# Antibody side chains against a DUF4258 domain-containing protein

The target was a DUF4258 domain-containing protein from Methanomicrobia.

Target sequence: MVMIEYYKHAEDQIKERMIRKEEVEMTIKNPIEVVNGRDDRKIAHKVFDDKVLRVIYEKEDDKIIVVSAYRTNPRRYSRR

Starting antibody Fv, numbered sequentially along each chain: VH: EVQLVESGGGLVQPGGSLRLSCAASGFTFSDKNFSWVRQAPGKGLEWVSLIRRSGATNYADSVKGRFIISRDNSKNTLYLQMNSLRAEDTAVYYCARMGFGFSMSVWGQGTTVTVSS VL: DIQLTQSPSFLSASVGDRVTITCRASQGGDSYAAWYQQKPGKAPKLLIYGTTIPKSGVPSRFSGSGSGTEFKLTISSLQPEDFATYYCQQKSRSRTFTFGQGTRLEIK

The predicted pose of the binder on its target:
Amino acid sequence: MVMIEYYKHAEDQIKERMIRKEEVEMTIKNPIEVVNGRDDRKIAHKVFDDKVLRVIYEKEDDKIIVVSAYRTNPRRYSRR
Amino acid sequence: EVQLVESGGGLVQPGGSLRLSCAASGFTFSDKNFSWVRQAPGKGLEWVSLIRRSGATNYADSVKGRFIISRDNSKNTLYLQMNSLRAEDTAVYYCARMGFGFSMSVWGQGTTVTVSS
Amino acid sequence: DIQLTQSPSFLSASVGDRVTITCRASQGGDSYAAWYQQKPGKAPKLLIYGTTIPKSGVPSRFSGSGSGTEFKLTISSLQPEDFATYYCQQKSRSRTFTFGQGTRLEIK
């Protein structure tokens, strides 16, 4: 079972950007794509309506901590 | 059981060299980042060096150019080569496995380095 | 280069007291803090990372808070085994690390 927690900054960003934790967790669990980020981070992508949710996280064993989340233009990812 | 065990400490004269080892067990060594942290007698903690899983390294200014951190993933061992040692390098040296946010989540018991004439 | 200053450097308190240790960074940046406990003759132990997240097994009386340049470790009800020195730590953007000078907590 994967435990998902949030850095404080990520919680603040999610509230400010009107992103639901459910969307963040769906993106981590069933992404359209996962790429590598800086500092051994992972970046998961998932399409919601006309936007892509981009979730940056750290993973160690069965635990995940969300670093940041934001929506971006699907044009960058719709090529797939 | 996750474990880090330092070795190689001892008494050395100023200007001398010493190599510390940190043997790791109970986890996948090649997936982790590591640091050395030291503590002079009666003093606080001082970070010394970081090596990442990529092999990239960083050093405190106080040791840059004199100390070399390295890793051997085939032996699950972290090293610290200490050259041009000074009296102020006298300390207990800990190895630490980095965790979330580059916190130091697992520590060894330490090995003592004494630099004295 | 980040400098971390803890206050107080020394604290005497009674069992059951609420204790707060403050850590101030000379500049912002990567704004997460970690907190460590060290007992005499022992290696440090991680208590809190990411400013607020307790490491597995850390008693619930320990909590972390803060943002920007000021971070706090709180012990809600001091126990005899909490007698130790506490350190805060931050990472710079260039992946160098700084510890605070430490706070020695003694029981009255």

Every structure and change in binding described here came from computational prediction, with nothing measured in the lab.

## The light chain at target Y7 and the heavy CDR3 loop

Round 1 made the swap light G50->L in CDR2, where the glycine had grazed target Y7. The predicted effect was strongly negative. No reliable pose emerged, perhaps because there was too little room for leucine.

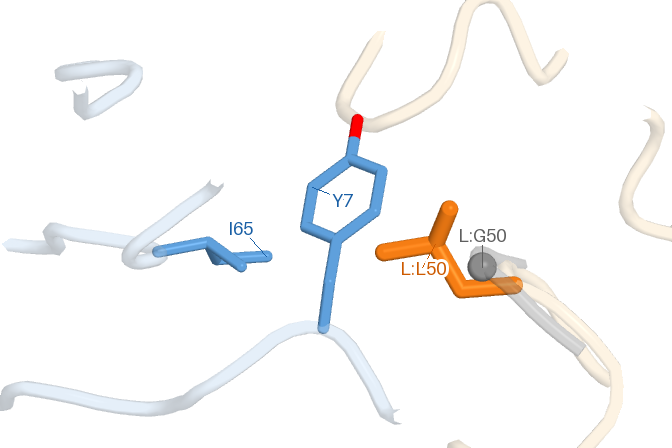
Light G50->L near target Y7 and I65, with the old side chain in gray, the new one in orange and target residues in blue. The close-ups each come from a single predicted structure, whose polar contacts are dashed; the text follows the consensus of the predictions, so the two can differ.

Round 2 tried light I53->R, replacing a CDR2 residue that rested against target Y7 and I65. The predicted effect was positive, and this became the current lead. Arginine kept that packing, added packing and a salt bridge with target E5, and hydrogen-bonded to the target Y6 backbone. Its long stem and charged tip probably suited this mixed greasy and acidic patch, despite the like charge of target K63 nearby.

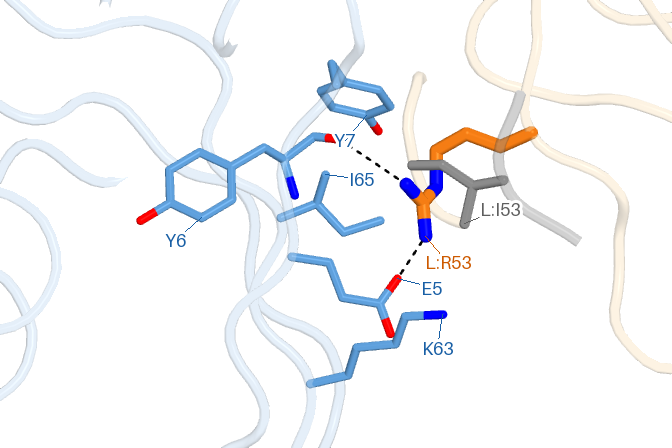
Light I53->R with target E5, Y6, Y7, K63 and I65.

In CDR3, heavy F100 lay against target E58, K59, E60, K63 and I65. Round 3 tested heavy F100->V, with a sharply negative predicted effect. The complex could not be modelled with confidence. Valine was probably too short to cover the surface the ring had spanned.

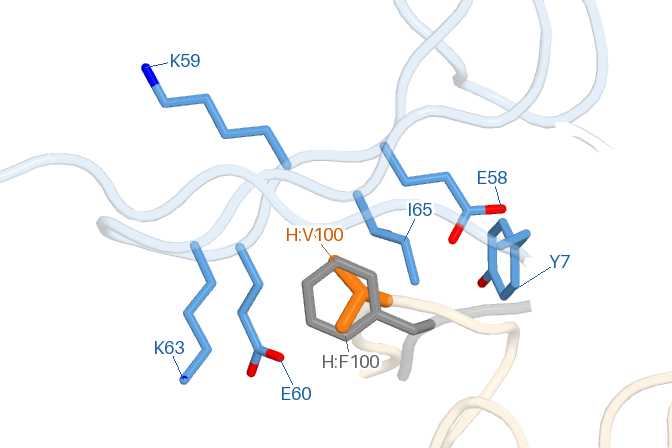
Heavy F100->V among target Y7, E58, K59, E60, K63 and I65.

Round 4 brought heavy F102->W, at a ring that leaned on target D39. With a positive predicted effect, it joined the current lead. Tryptophan covered both target D39 and D40 and hydrogen-bonded to the D39 backbone. A broader ring with an NH donor plausibly fitted this acidic loop better.

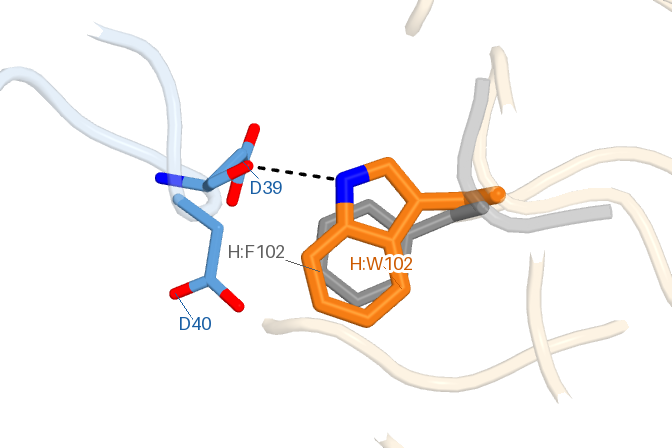
Heavy F102->W beside target D39 and D40.

Round 5 combined light Y49->W, in the framework, with light R53->K. Both old residues touched target Y7 and I65, and the arginine also engaged target E5 and Y6. The predicted effect was strongly negative. Tryptophan preserved the tyrosine's packing, but lysine kept only the backbone bond to target Y6. The bulkier ring may have displaced its neighbour, though the swaps could not be judged separately.

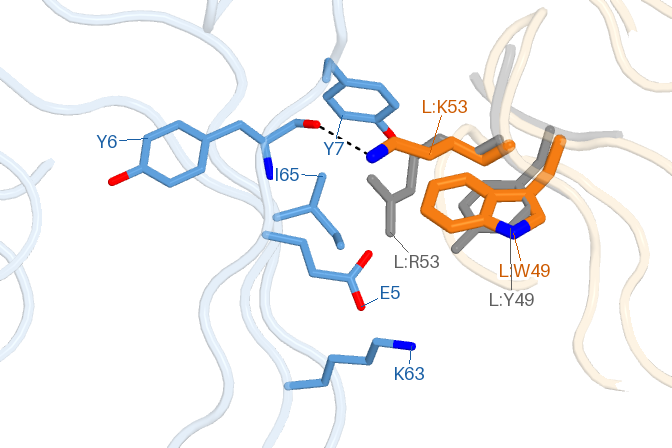
Light Y49->W and R53->K with target E5, Y6, Y7, K63 and I65.

Light R53->P, in round 6, replaced the same arginine and its links to target E5, Y6, Y7 and I65. Here too the predicted effect was heavily negative. Proline touched only target Y7, presumably lacking the reach and hydrogen-bond donors to do more.

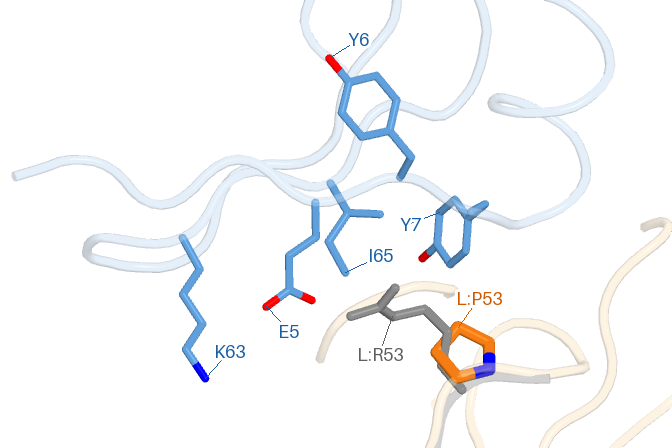
Light R53->P facing target E5, Y6, Y7, K63 and I65.

Round 7 tested heavy F100->Y, adding a hydroxyl to the ring lying between target E58 and I65. The predicted effect was negative by a wide margin. Tyrosine hydrogen-bonded to the backbone of target E60 and K63 but lost target K59, while light R53 came away from target I65. Accommodating the hydroxyl may have disturbed a close fit, at a cost the new bonds did not repay.

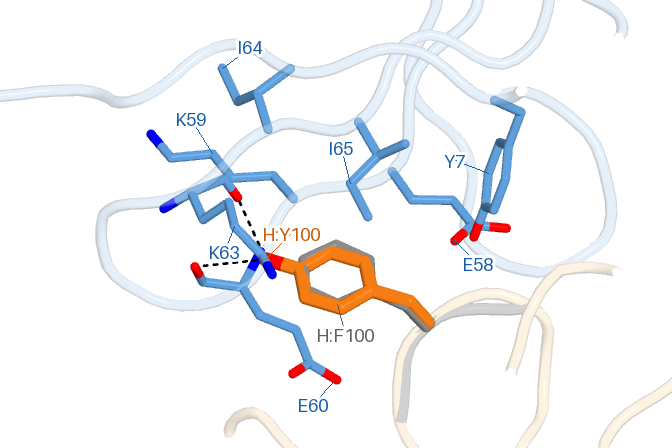
Heavy F100->Y with target E58, K59, E60, K63 and I65.

In round 8, light Y32->L replaced a CDR1 ring that met target Y7. The predicted effect was neutral, and the current lead stood. Leucine made the same contact, suggesting that a nonpolar side chain was enough there.

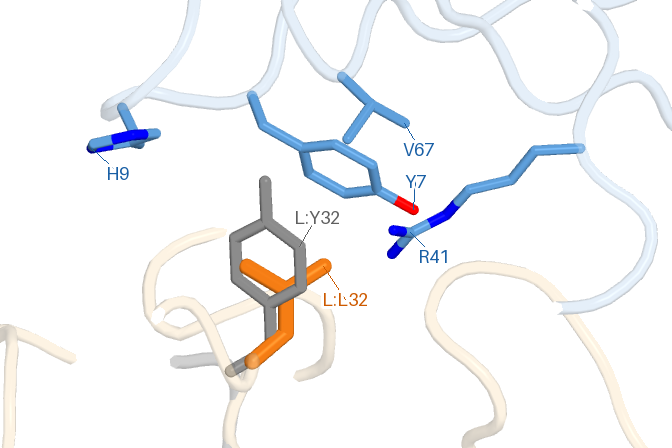
Light Y32->L near target Y7, H9, R41 and V67.

Round 9 paired light Y49->T with light T52->Q. The tyrosine had covered target Y7 and I65, while the threonine brushed target K8. A large negative effect was predicted. Glutamine settled against target K8, but light T49 made no lasting contact, and light R53 lost its packing with target E5 and its bond to target Y6. The ring may have supported that arginine, although neither swap was tested alone.

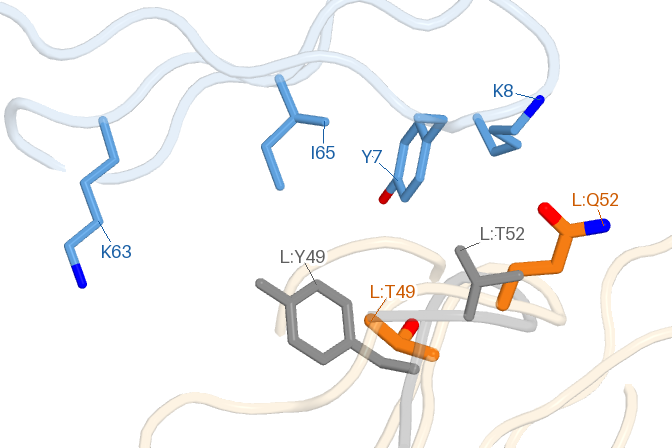
Light Y49->T and T52->Q with target Y7, K8, K63 and I65.

## The light CDR3 loop and target D39

Round 10 made light K91->Y, removing a lysine that formed a salt bridge with target D39. Its predicted effect was strongly negative. Tyrosine only skimmed target R41. The heavy W102 bond to target D39 also disappeared, as did a salt bridge from heavy R52 to target D40. The lysine's charge probably helped hold this whole loop against the antibody.

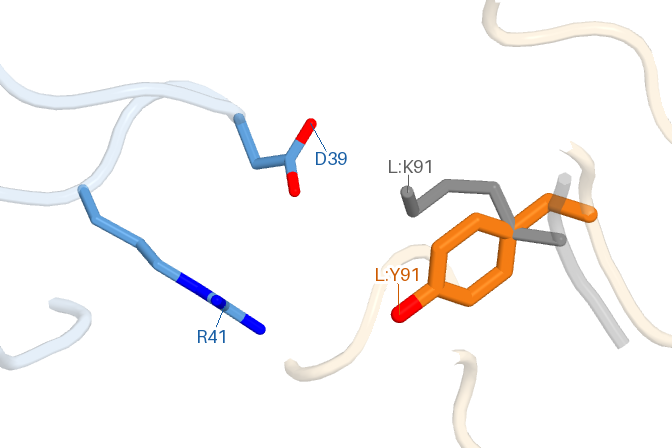
Light K91->Y beside target D39 and R41.

Round 11 combined light Y32->F, at the contact with target Y7, and light R95->Y, at another salt bridge to target D39. The predicted effect was positive, and both swaps entered the current lead. Phenylalanine touched target Y7 and H9, while tyrosine lay against target D39 and hydrogen-bonded to its backbone. Light D30 gained a salt bridge with target R38, and heavy R53 replaced heavy R52 as the partner of target D40. With light K91 still supplying charge, a second cation may have been dispensable, but the gain belonged to the pair.

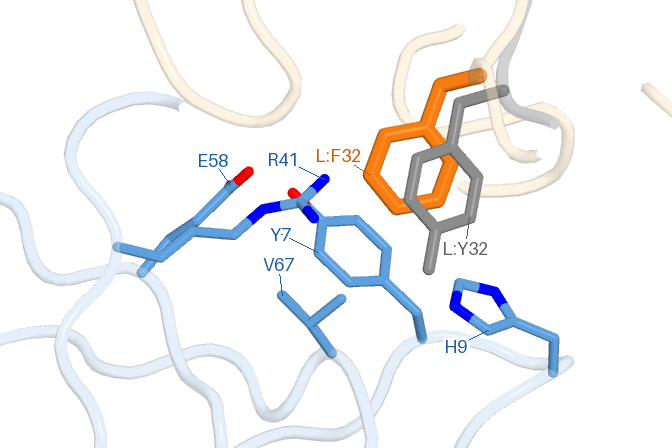
Light Y32->F with target Y7, H9, R41, E58 and V67.

## The light CDR2 loop and the edges of the site

Round 12 tried light R53->N on the arginine spanning target E5, Y6, Y7 and I65. The predicted effect came out negative. Asparagine retained the target Y6 backbone bond and touched target Y7, but lost target E5 and I65. It was probably handicapped by being both short and uncharged.

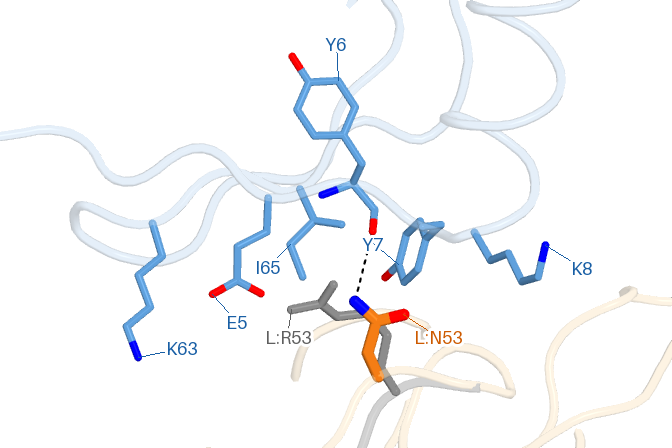
Light R53->N with target E5, Y6, Y7, K63 and I65.

Heavy F100->V and light G50->I came together in round 13, replacing the ring across target E58 to I65 and the glycine at the edge of target Y7. The predicted effect was severely negative, and the pose moved. Valine touched only target E60 and K63, and isoleucine met target I65. Hydrogen bonds from heavy G101 to target Y7 and heavy N33 to target D40 vanished. Bulk added on the light chain apparently could not replace the heavy-chain ring.

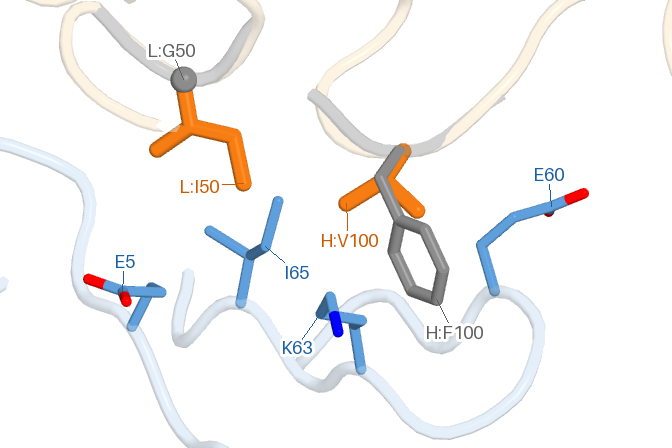
Heavy F100->V and light G50->I near target E5, E60, K63 and I65, with the old binder laid onto the new pose.

Round 14 joined light R53->K, at the salt bridge to target E5, with light R93->D, whose CDR3 arginine sat near the like-charged target R38. The predicted effect was negligible, so neither was kept. With light Y49 in place, lysine held the salt bridge, the target Y6 bond and the packing with target Y7 and I65. Aspartate scarcely reached target R38. Lysine therefore looked a workable substitute, unless the two swaps offset each other.

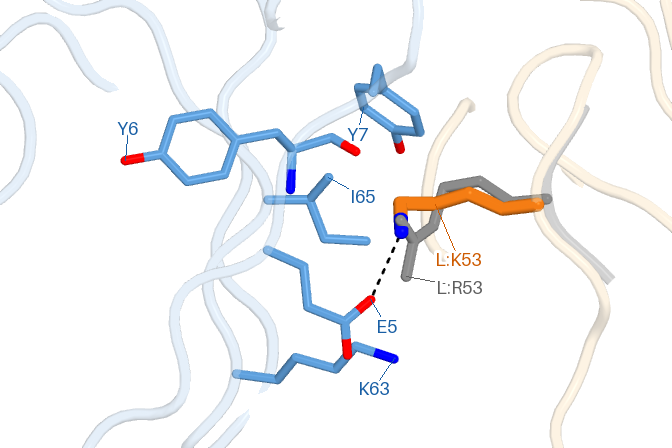
Light R53->K with target E5, Y6, Y7, K63 and I65.

Round 15 tested heavy N33->Y with light Y49->S. The CDR1 asparagine had hydrogen-bonded to target D40, and the tyrosine had covered target Y7 and I65. The predicted effect was strongly negative, with no trustworthy pose. Crowding at the first position, lost packing at the second, or both could have been responsible.

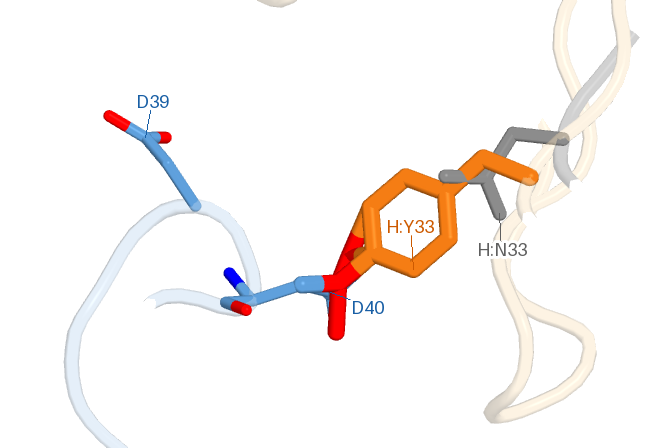
Heavy N33->Y near target D39 and D40.

In round 16, light R93->K again altered the residue near target R38. Essentially no effect was predicted, and the current lead remained. Lysine formed no persistent target contact, suggesting a peripheral position.

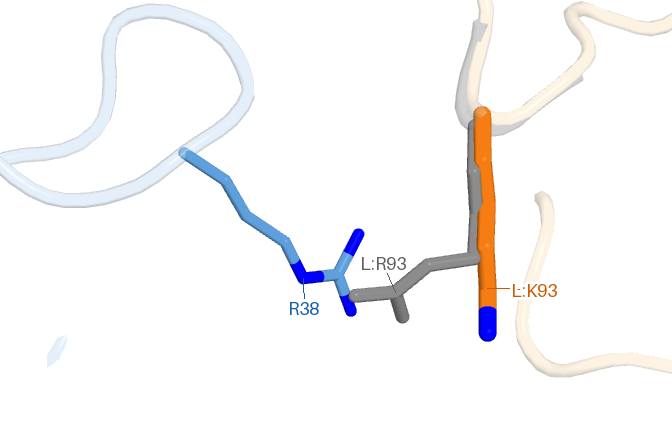
Light R93->K near target R38.

Round 17 combined heavy N33->K, at the hydrogen bond to target D40, with light F32->E, at the ring against target Y7 and H9. The pair had a large negative predicted effect. Lysine formed a salt bridge with target D40, but glutamate lost steady contact with the target. Putting a charge in place of nonpolar packing was a plausible cause, though the lysine may also have contributed.

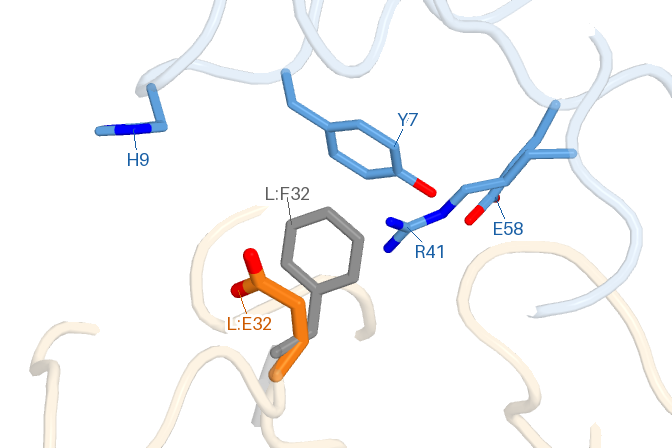
Light F32->E with target Y7, H9, R41 and E58.

Round 18 made light G50->F, again at the glycine grazing target Y7. The predicted effect was steeply negative, and no dependable pose was found. As with leucine, the side chain probably needed more space than the interface offered.

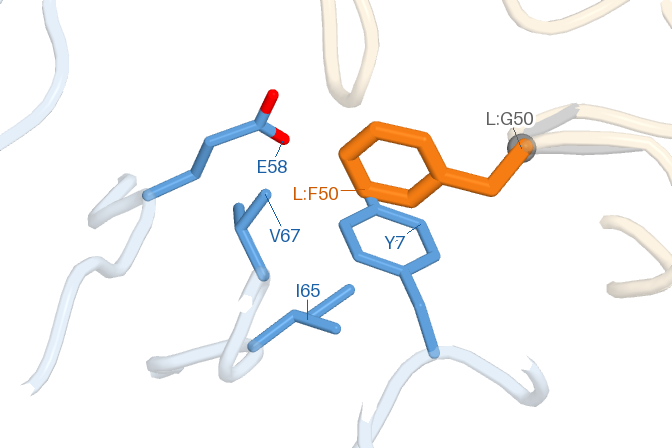
Light G50->F near target Y7, E58, I65 and V67, with the variant laid onto the earlier design's pose.

## What the target wants from a binder

The best design was the current lead from round 11, carrying heavy F102->W and light I53->R, Y32->F and R95->Y. Its predicted effect relative to the start was strongly positive, and its interface was modelled with confidence.

Final sequence: VH: EVQLVESGGGLVQPGGSLRLSCAASGFTFSDKNFSWVRQAPGKGLEWVSLIRRSGATNYADSVKGRFIISRDNSKNTLYLQMNSLRAEDTAVYYCARMGFGWSMSVWGQGTTVTVSS VL: DIQLTQSPSFLSASVGDRVTITCRASQGGDSFAAWYQQKPGKAPKLLIYGTTRPKSGVPSRFSGSGSGTEFKLTISSLQPEDFATYYCQQKSRSYTFTFGQGTRLEIK

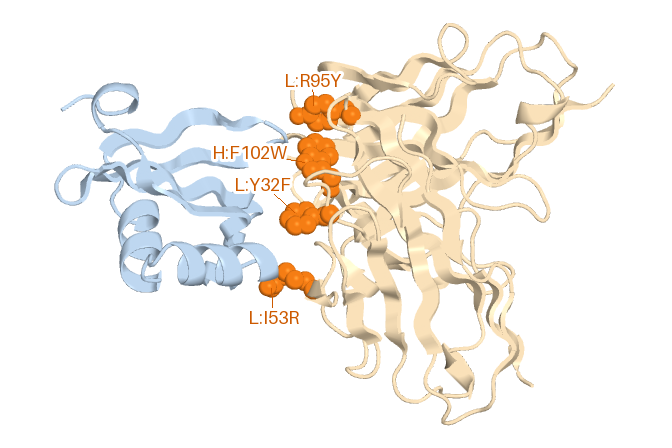
The whole final complex, with the target in pale blue, the binder in pale orange and side chains that differ from the start as orange spheres.

On the strand surface, the predictions favored phenylalanine at heavy 100 against target E58, K59, E60, K63 and I65, with the heavy G101 backbone bonded to target Y7 and E58. Around target Y7 they favored tyrosine at light 49, a nonpolar side chain at light 32 and glycine at light 50. Light 53 did best with a long cation, arginine or possibly lysine, that could cross target Y7 and I65 to reach target E5.

At the target D39 and D40 loop, they favored lysine at light 91 alongside an aromatic hydrogen-bond donor at heavy 102. Tyrosine at light 95 was supported only together with light F32. Heavy N33 seemed worth keeping, though it was never changed alone, and light 93 appeared tolerant.

The predictions argued against bulk at light 50, valine or tyrosine at heavy 100, short residues at light 53 and tyrosine at light 91. Shrinking or enlarging light 49 and placing an acid at light 32 also fared badly, but only in paired swaps. An extra hydrogen bond or salt bridge did not rescue designs that gave up packing elsewhere.